A minibinder for a cyanobacterial DUF433 protein

Our target is a DUF433 domain-containing protein from Cyanophyceae, the cyanobacteria. The site combines a helical stretch, where hydrophobic side chains lie among charged ones, with a more polar patch from earlier in the chain.

Here is the target sequence: MTFITDTPVTWQYLDIDAQNQATIANSRVSVAQLIQEKHAHGWSPEELHFQHPEISLAAIYSALSYYYTYQHQIDAQIAQEQEKIQNLQADLITMRVGHHTADFQQMLQQKRQQQPG

And here is the starting binder, 81 residues with three helices: SPKWPPASNRFPYALLNRLIPLMRLYVAGRIAADPGASDAEIDRRIRSLEQLIADLRDLIDNAPRPTMDQIVDRIRAWMRQ

A model of the two together, with the target as the first chain:
């Protein structure tokens, strides 16, 4: 017989897995994604709703509440993802030493006449 | 359906749009690093980039839960080709 008494916290509008990864219900958008967009653009909850019109404002506030409940863990996940992205960007740029975007644009213009599919 | 803001403003489309110019620079650097490359080899690298971009857009549009790791891993795998 289980008691206790600890009733699990439920988050309306969120699908939360066993690792506390949260996604907006009936959506492909995660809480971490919303937070990254909010911080990158300085968006309010209302602007998040405008940018994700399929997500209700109620679901957005539930996602924000979930974020602030687990903020340290979610911020750590976001920082790790940002570090991976920064490292990828650095590796992509390493090959360009001595080259400019204009050279690539010229190469693409030359190839347009070959009509890739 | 209602008019929505362009998908390009949403993560991860915003990330992809920032990465595409860098992927183009990467291809240009690979081509420049091999001055003996044939036109066919250059064409293959350009087509490979175009295919990667199309695959990443398809992932973002159609996968049930696209992740940043999936995008990063795809680009990294492509860089090893």
């Amino acid at each position: 017989m289980t008691f206790i008494t600890d009733t699990p916290v439920t988050w309306q509008y969120l699908d939360i897995d066993a690792q506390n990864q949260a996604t907006i219900a009936n959506s492909r958008v995660s809480v971490a994604q919303l937070i990254q967009e909010k911080h990158a653009h300085g968006w309010s909850p209302e602007e998040l709703h405008f940018q994700h019109p399929e997500i209700s404002l109620a679901a957005i506030y539930s996602a924000l509440s979930y974020y602030y409940t687990y903020q340290h863990q979610i911020d750590a996940q976001i920082a790790q993802e940002q570090e991976k992205i920064q490292n990828l960007q650095a590796d992509l740029i390493t090959m360009r030493v001595g080259h400019h975007t204009a050279d690539f644009q010229q190469m693409l213009q030359q190839k347009r006449q070959q009509q890739p599919g | 359906s209602p008019k929505w803001p362009p998908a390009s403003n949403r993560f991860p489309y915003a990330l992809l749009n920032r990465l595409i110019p860098l992927m183009r620079l990467y291809v240009a650097g690979r081509i420049a690093a091999d001055p003996g490359a044939s036109d066919a080899e250059i064409d293959r690298r350009i087509r490979s980039l175009e295919q990667l971009i199309a695959d990443l857009r398809d992932l973002i549009d159609n996968a049930p839960r696209p992740t940043m790791d999936q995008i990063v891993d795809r680009i990294r795998a492509w860089m090893r080709q």

The binder lays its first and third helices against the target's I85, L88, L92 and M95, with salt bridges from binder D69 and R76 to target K84 and D91. At the polar patch, binder F11 meets target Q33, Q36 and E37, while the binder's backbone hydrogen bonds to target R28.

Every structure and binding outcome here is a computer prediction, with nothing measured at the bench. Each round mutates the best design so far, which we call the parent.

We begin with L15D+L22M, which shows no change in predicted affinity relative to the parent. Both positions are in the first helix. Methionine keeps leucine's contacts with target Q89, L92 and I93, whereas the short, charged aspartate only grazes target I85. That lost packing appears affordable, but we keep the parent.

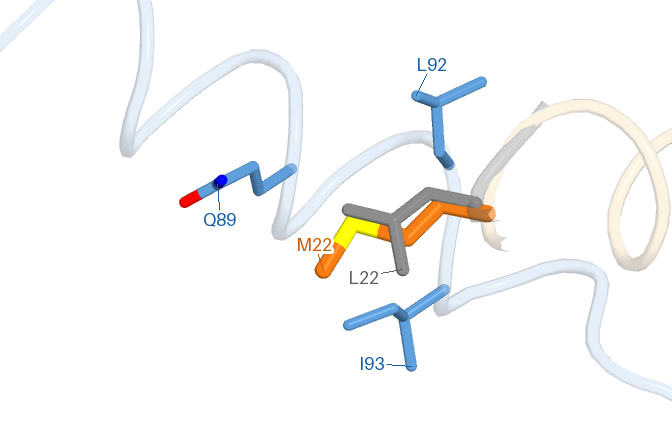
Binder L22M beside target Q89, L92 and I93, with the old side chain in gray, the new one in orange and target residues in blue. Here and below, any dashes link polar atoms that lie close in one sampled model; the text counts only contacts that most of the models share.

Round two, W4Y, is likely on par with the parent and is set aside. In the binder's opening loop, tryptophan has no consistent partner, and tyrosine merely brushes target F50. Elsewhere, binder F11 slips off target Q36.

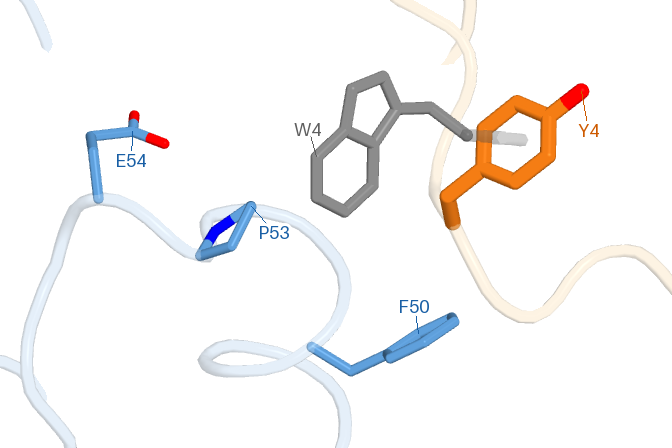
Binder W4Y with target F50, P53 and E54.

Next, L19I+I75Y is predicted to strongly disfavor binding. In the parent, these residues reach target L88 from the first and third helices. The mutant cannot be placed reliably, so we have no new contacts to read. A bulky tyrosine may crowd this spot, though the differently branched isoleucine could also contribute.

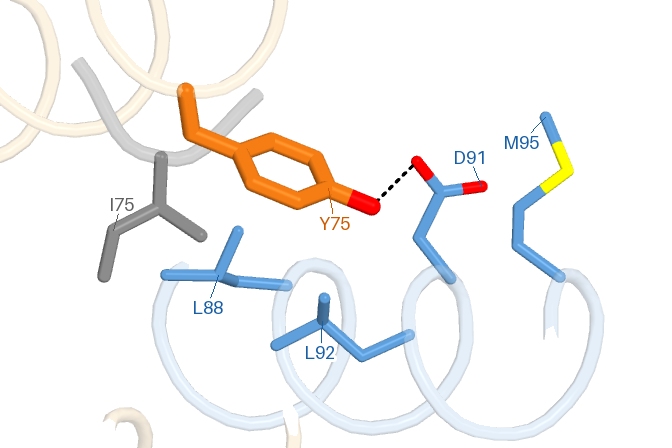
Binder I75Y with target L88, D91, L92 and M95.

Compared with the parent, the binder carrying L19H+R76W shows a loss of computed affinity. Histidine still lies against target L88 and Q89. On the third helix, tryptophan spreads over target K84, N87 and L88, but offers D91 a hydrogen bond in place of arginine's salt bridge. A new bridge from binder D73 to target K84 apparently cannot compensate. The cost could lie in the large ring, the lost charge or a polar histidine against the target's leucine.

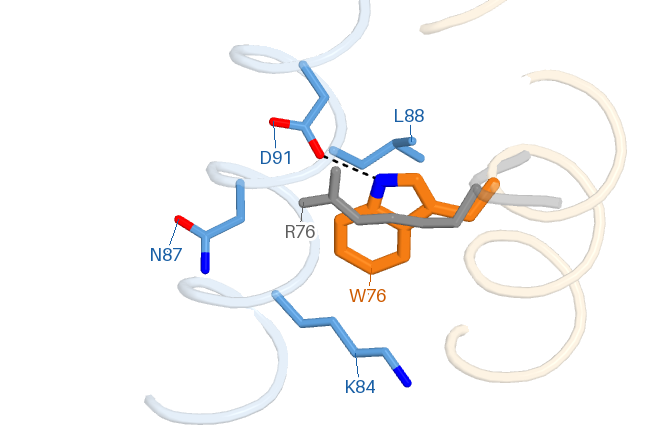
Binder R76W with target K84, N87, L88 and D91.

With L19Q+V72I, we likely have a binder equal to the parent, which stays. Glutamine gives up target L88 and hydrogen bonds to target Q89, while isoleucine on the third helix holds L88 and also reaches target K84. These gains and losses may cancel.

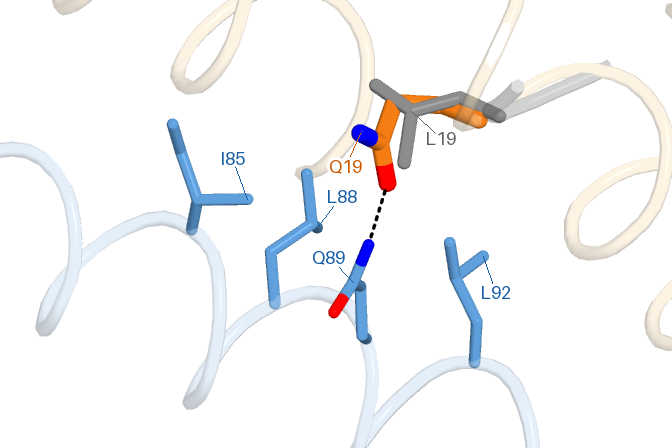
Binder L19Q with target I85, L88, Q89 and L92.

In round six, F11M strongly favors predicted binding and gives us a new parent. Early in the first helix, methionine keeps the packing against target Q33 and Q36 but lets go of E37. Around it, binder W4 settles on target R28, binder P5 meets target E54, and binder A7 forms a backbone hydrogen bond with target Q33, although binder D61 loses its bond to R28. Plausibly, a flexible side chain fits between the glutamines better than a rigid ring, letting the binder's whole opening segment draw in.

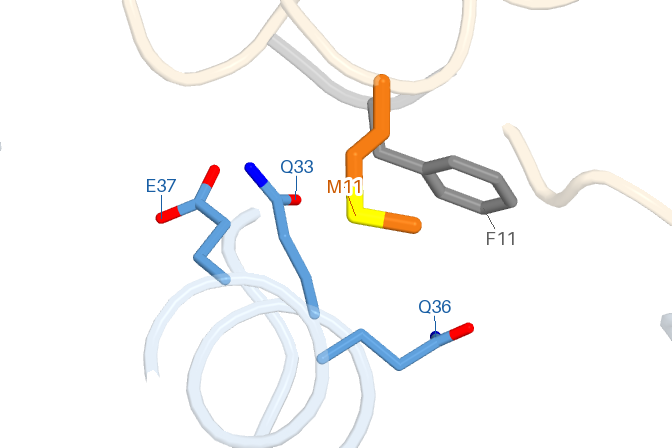
Binder F11M with target Q33, Q36 and E37.

Against this new parent, R76Y leaves modelled affinity unchanged and is not kept. Tyrosine preserves the third helix's packing on target L88 and D91, replacing the salt bridge with hydrogen bonds to D91 and the target backbone at N87 and L88. So a positive charge seems optional here.

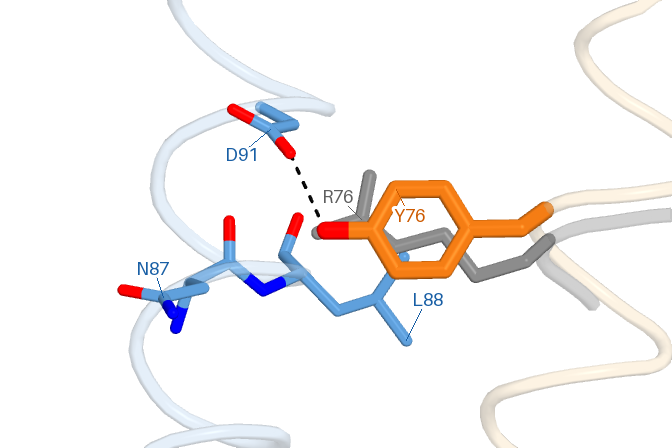
Binder R76Y with target N87, L88 and D91.

Round eight brings L25H, likely neither a better nor a poorer binder than the parent. Leucine on the first helix rests against target R96. Histidine instead touches target I93 and H100 and hydrogen bonds to the backbone of I93 and M95. It looks like an even trade, and leucine stays.

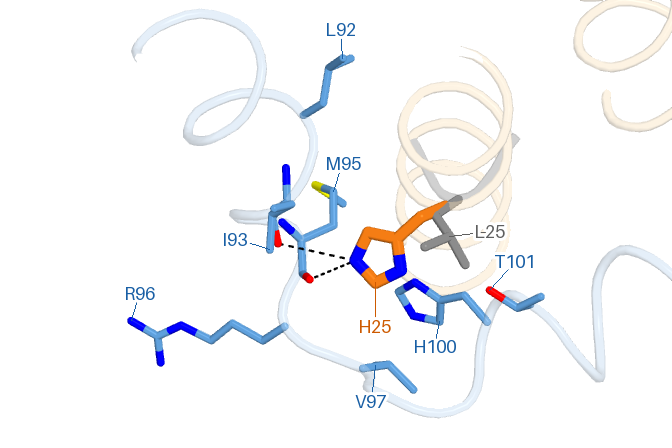
Binder L25H with target I93, M95, R96 and H100.

The combination M11Q+Y26W+L59Q+M79F is expected to work heavily against binding, and it yields no trustworthy arrangement of the complex. It removes the helpful methionine at binder position 11 and enlarges binder Y26 and M79, which both sit on target L92. Binder L59 only skims target R28 in the parent. Losing that methionine and crowding L92 are both reasonable suspects, but we cannot separate them.

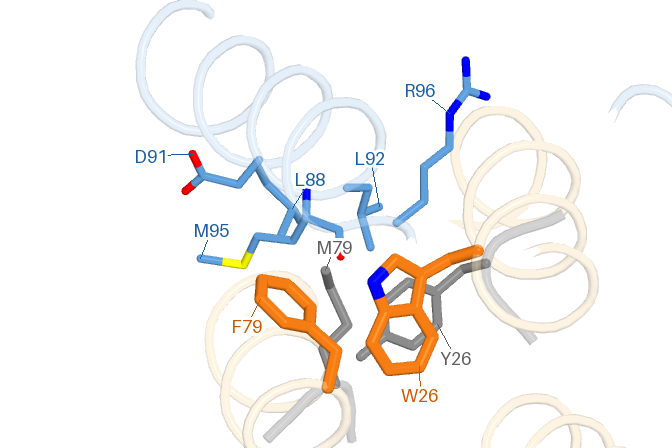
Binder M79F and Y26W with target L88, D91, L92, M95 and R96.

The binder carrying R24K shows about the same predicted affinity as the parent, so we pass over it. On the first helix, arginine and lysine both lean on target F104, presumably because each offers the ring a long stem and a positive tip.

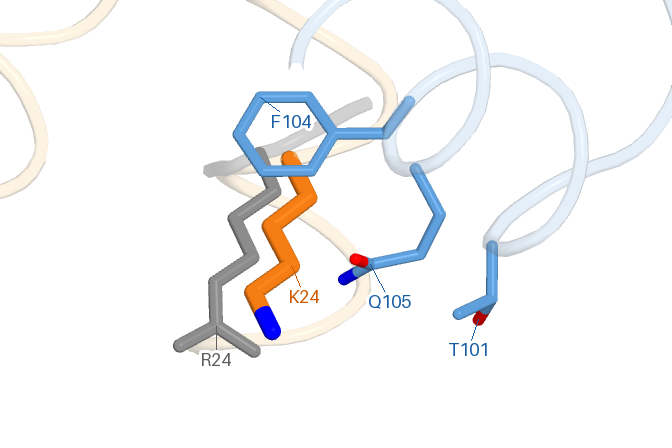
Binder R24K with target T101, F104 and Q105.

Now take K3R+W4F+M11F+R76Y, likely a poorer binder than the parent. Binder position 3 stays off the target, and tyrosine at 76 again hydrogen bonds to target D91. Phenylalanine at 4 loses tryptophan's hold on target S27 and R28, and phenylalanine at 11 keeps only target Q33. Binder P5 and S8 also release target E54 and R28. Since R76Y alone is neutral and M11F reverses an earlier gain, the opening segment is the probable source.

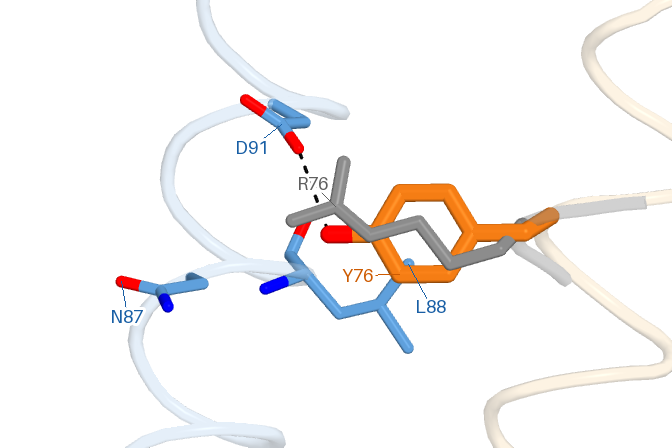
Binder R76Y with target N87, L88 and D91.

In round twelve, W4Y+D69S favors computed binding and becomes the parent. Tyrosine keeps the loop on target R28. On the third helix, the old aspartate bridges to target K84 but sits near the like charge of target E81. Serine hydrogen bonds to K84 and makes a backbone hydrogen bond with E81, while binder D73 takes over the salt bridge and binder V72 gains target K84 and I85. Relief of repulsion is an attractive explanation, especially as W4Y was neutral earlier, though that was in a different parent.

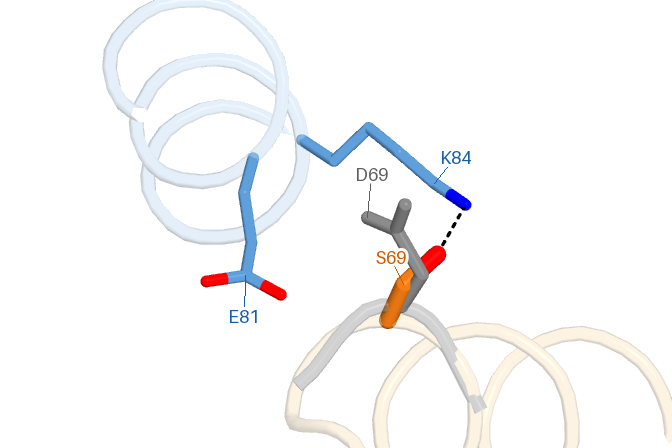
Binder D69S with target E81 and K84.

Relative to that parent, R30K+D43E+D73E+M79Y shows a drop in predicted affinity. Binder positions 30 and 43 have no stable contact before or after. On the third helix, glutamate at 73 loses the bridge to target K84, and tyrosine at 79 extends beyond target L92 to L88, M95 and D91. Meanwhile binder M23 leaves L92, and binder S69 loses its bond to K84. The larger ring may win its contacts at its neighbors' expense.

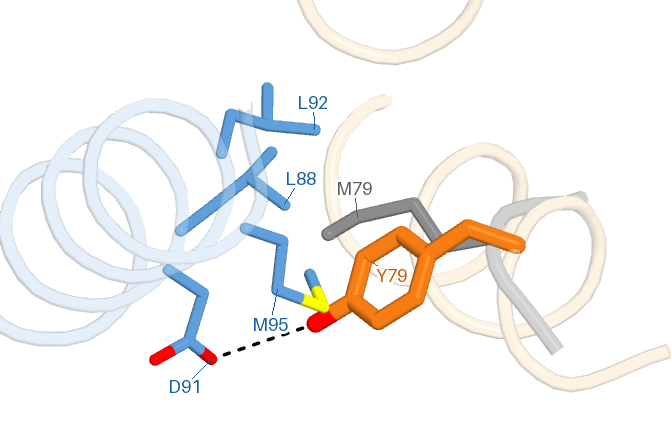
Binder M79Y with target L88, D91, L92 and M95.

Then comes L15F+A28M+I42H+R65Q, likely a much poorer binder than the parent. The enlarged first-helix residues still meet target I85 and F104, and glutamine in the binder's loop still hydrogen bonds to target T23. Histidine on the second helix loses isoleucine's contact with target K111. Binder Y4, P5 and L19 also come away from target R28, E54 and L88, suggesting that added bulk shifts how the binder sits.

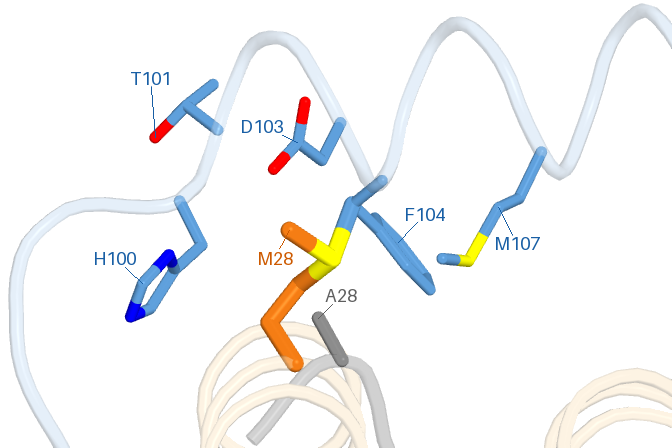
Binder A28M with target H100, D103, F104 and M107.

L25R+D39M has a neutral influence on modelled binding, and the parent stands. Arginine loses leucine's contact with target R96, perhaps through charge repulsion, while position 39 on the binder's second helix hardly reaches target Q115 with either side chain. Neither contact seems to carry much weight.

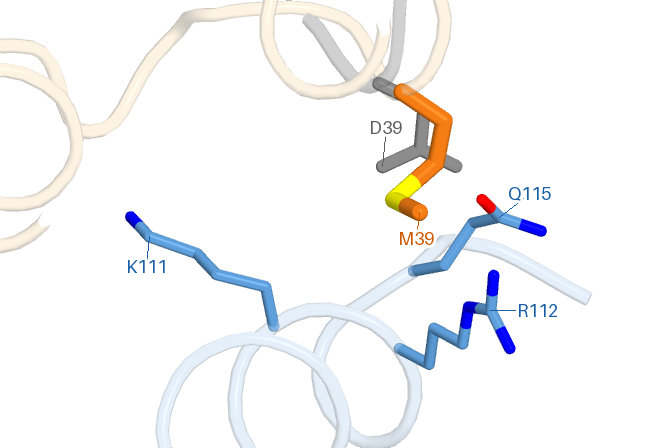
Binder D39M with target K111, R112 and Q115.

In round sixteen, the binder carrying P12F+R45A+E50D+M68L shows a gain in predicted affinity over the parent, and all four mutations go forward. Leucine on the third helix retains methionine's packing against target E81 and I85 and adds a backbone hydrogen bond with E81. Phenylalanine only grazes target Q33, but binder S8 gains a backbone hydrogen bond there, perhaps because removing proline lets the first helix adjust. The two second-helix mutations make no steady contact, and binder R10 loses a salt bridge to target E37. No single mutation can claim the credit.

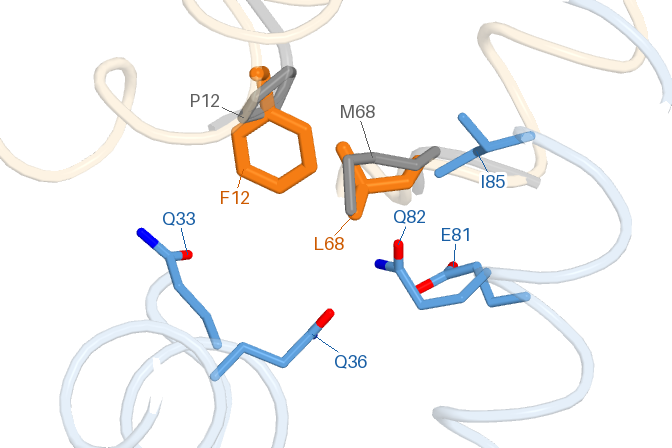
Binder M68L and P12F with target Q33, Q36, E81, Q82 and I85.

N9T+N17D+R18Q+Q51R is likely a match for the parent and is not adopted. Binder positions 17 and 51 remain clear of the target, and position 9 just brushes target R28 either way. Glutamine at 18 drops arginine's hydrogen bond to target Q89, so that first-helix bond appears dispensable.

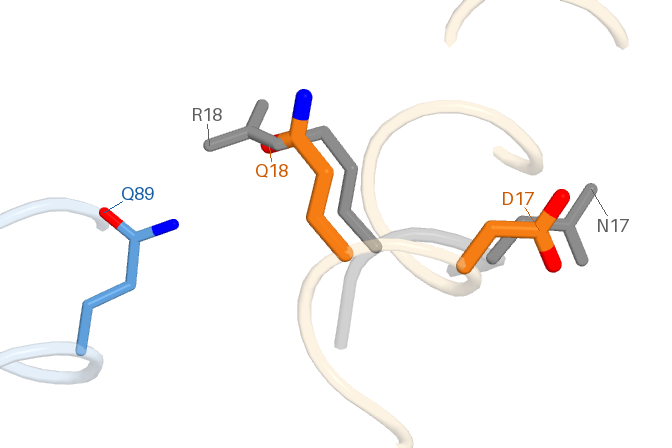
Binder R18Q and N17D with target Q89.

Next, Y4R+P66A sharply disfavors predicted binding. In the parent, both loop residues press against target R28. Neither replacement does, and binder S8 loses its hydrogen bond to R28 as binder P5 leaves target E54. Rings offer broad surfaces for an arginine to lie on, whereas alanine may be too small and a second arginine may be repelled.

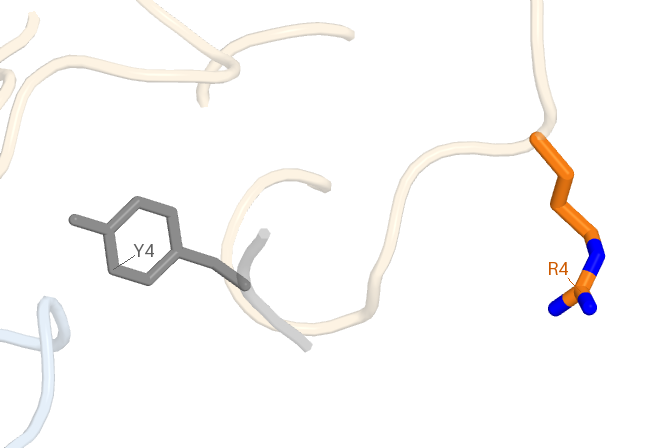
Binder Y4R, with the old binder laid onto the new pose and no target residue close enough to draw.

Beside the parent, L22F+A37P shows no change in expected affinity and is left behind. Phenylalanine on the first helix covers target Q89, L92 and I93 just as leucine does, and binder position 37, in a loop, stays out of contact.

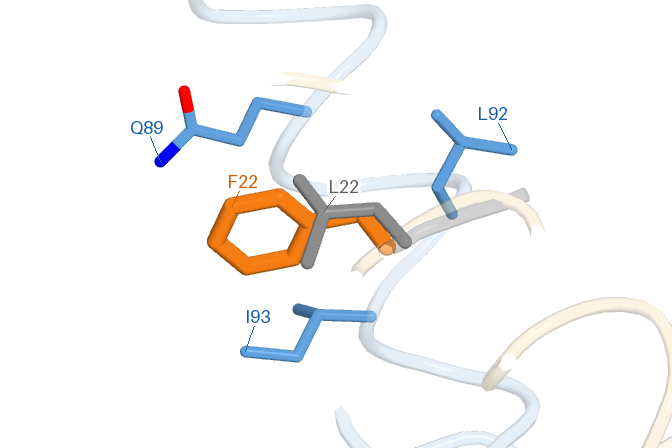
Binder L22F with target Q89, L92 and I93.

Our best design is therefore the one from round sixteen. It carries W4Y+F11M+P12F+R45A+E50D+M68L+D69S and is predicted to bind far better than the starting design.

Here is its sequence: SPKYPPASNRMFYALLNRLIPLMRLYVAGRIAADPGASDAEIDRAIRSLDQLIADLRDLIDNAPRPTLSQIVDRIRAWMRQ

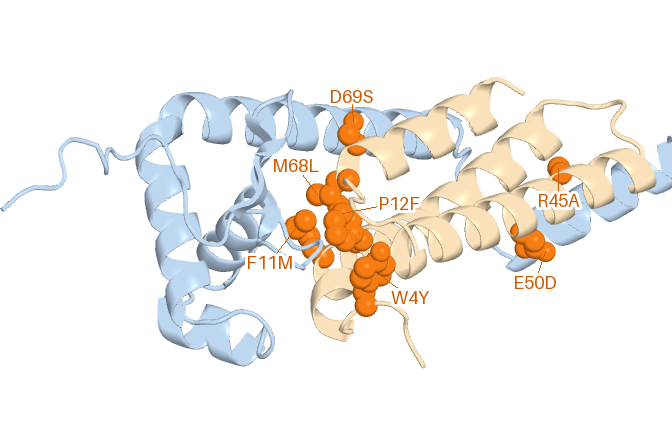
The final complex, with the target in pale blue, the binder in pale orange and side chains that differ from the start as orange spheres.

So what does this target want? At the polar patch, the predictions favor flexible methionine over phenylalanine at binder position 11, against target Q33 and Q36, the one gain traced to a single mutation. They also favor keeping target R28 surrounded, with tyrosine or tryptophan at binder position 4, proline at 66, and hydrogen bonds from binder S8 and the backbone at 60 and 63.

Along the target's I85, L88, L92 and M95, they favor a largely hydrophobic face, supplied by binder L19, L22, M23, Y26, L68, V72, I75 and M79. Near target E81 and K84, the preferred arrangement is a small, neutral serine at binder position 69 with aspartate at 73. There is some freedom too: binder position 22 accepts leucine, methionine or phenylalanine, and position 76 can meet target D91 with arginine or tyrosine.

The cautions are less certain, because they come from combined mutations. The predictions lean against aromatic rings at binder positions 75 and 79, a negative charge beside target E81, and replacing the rings around target R28 with small or positive side chains.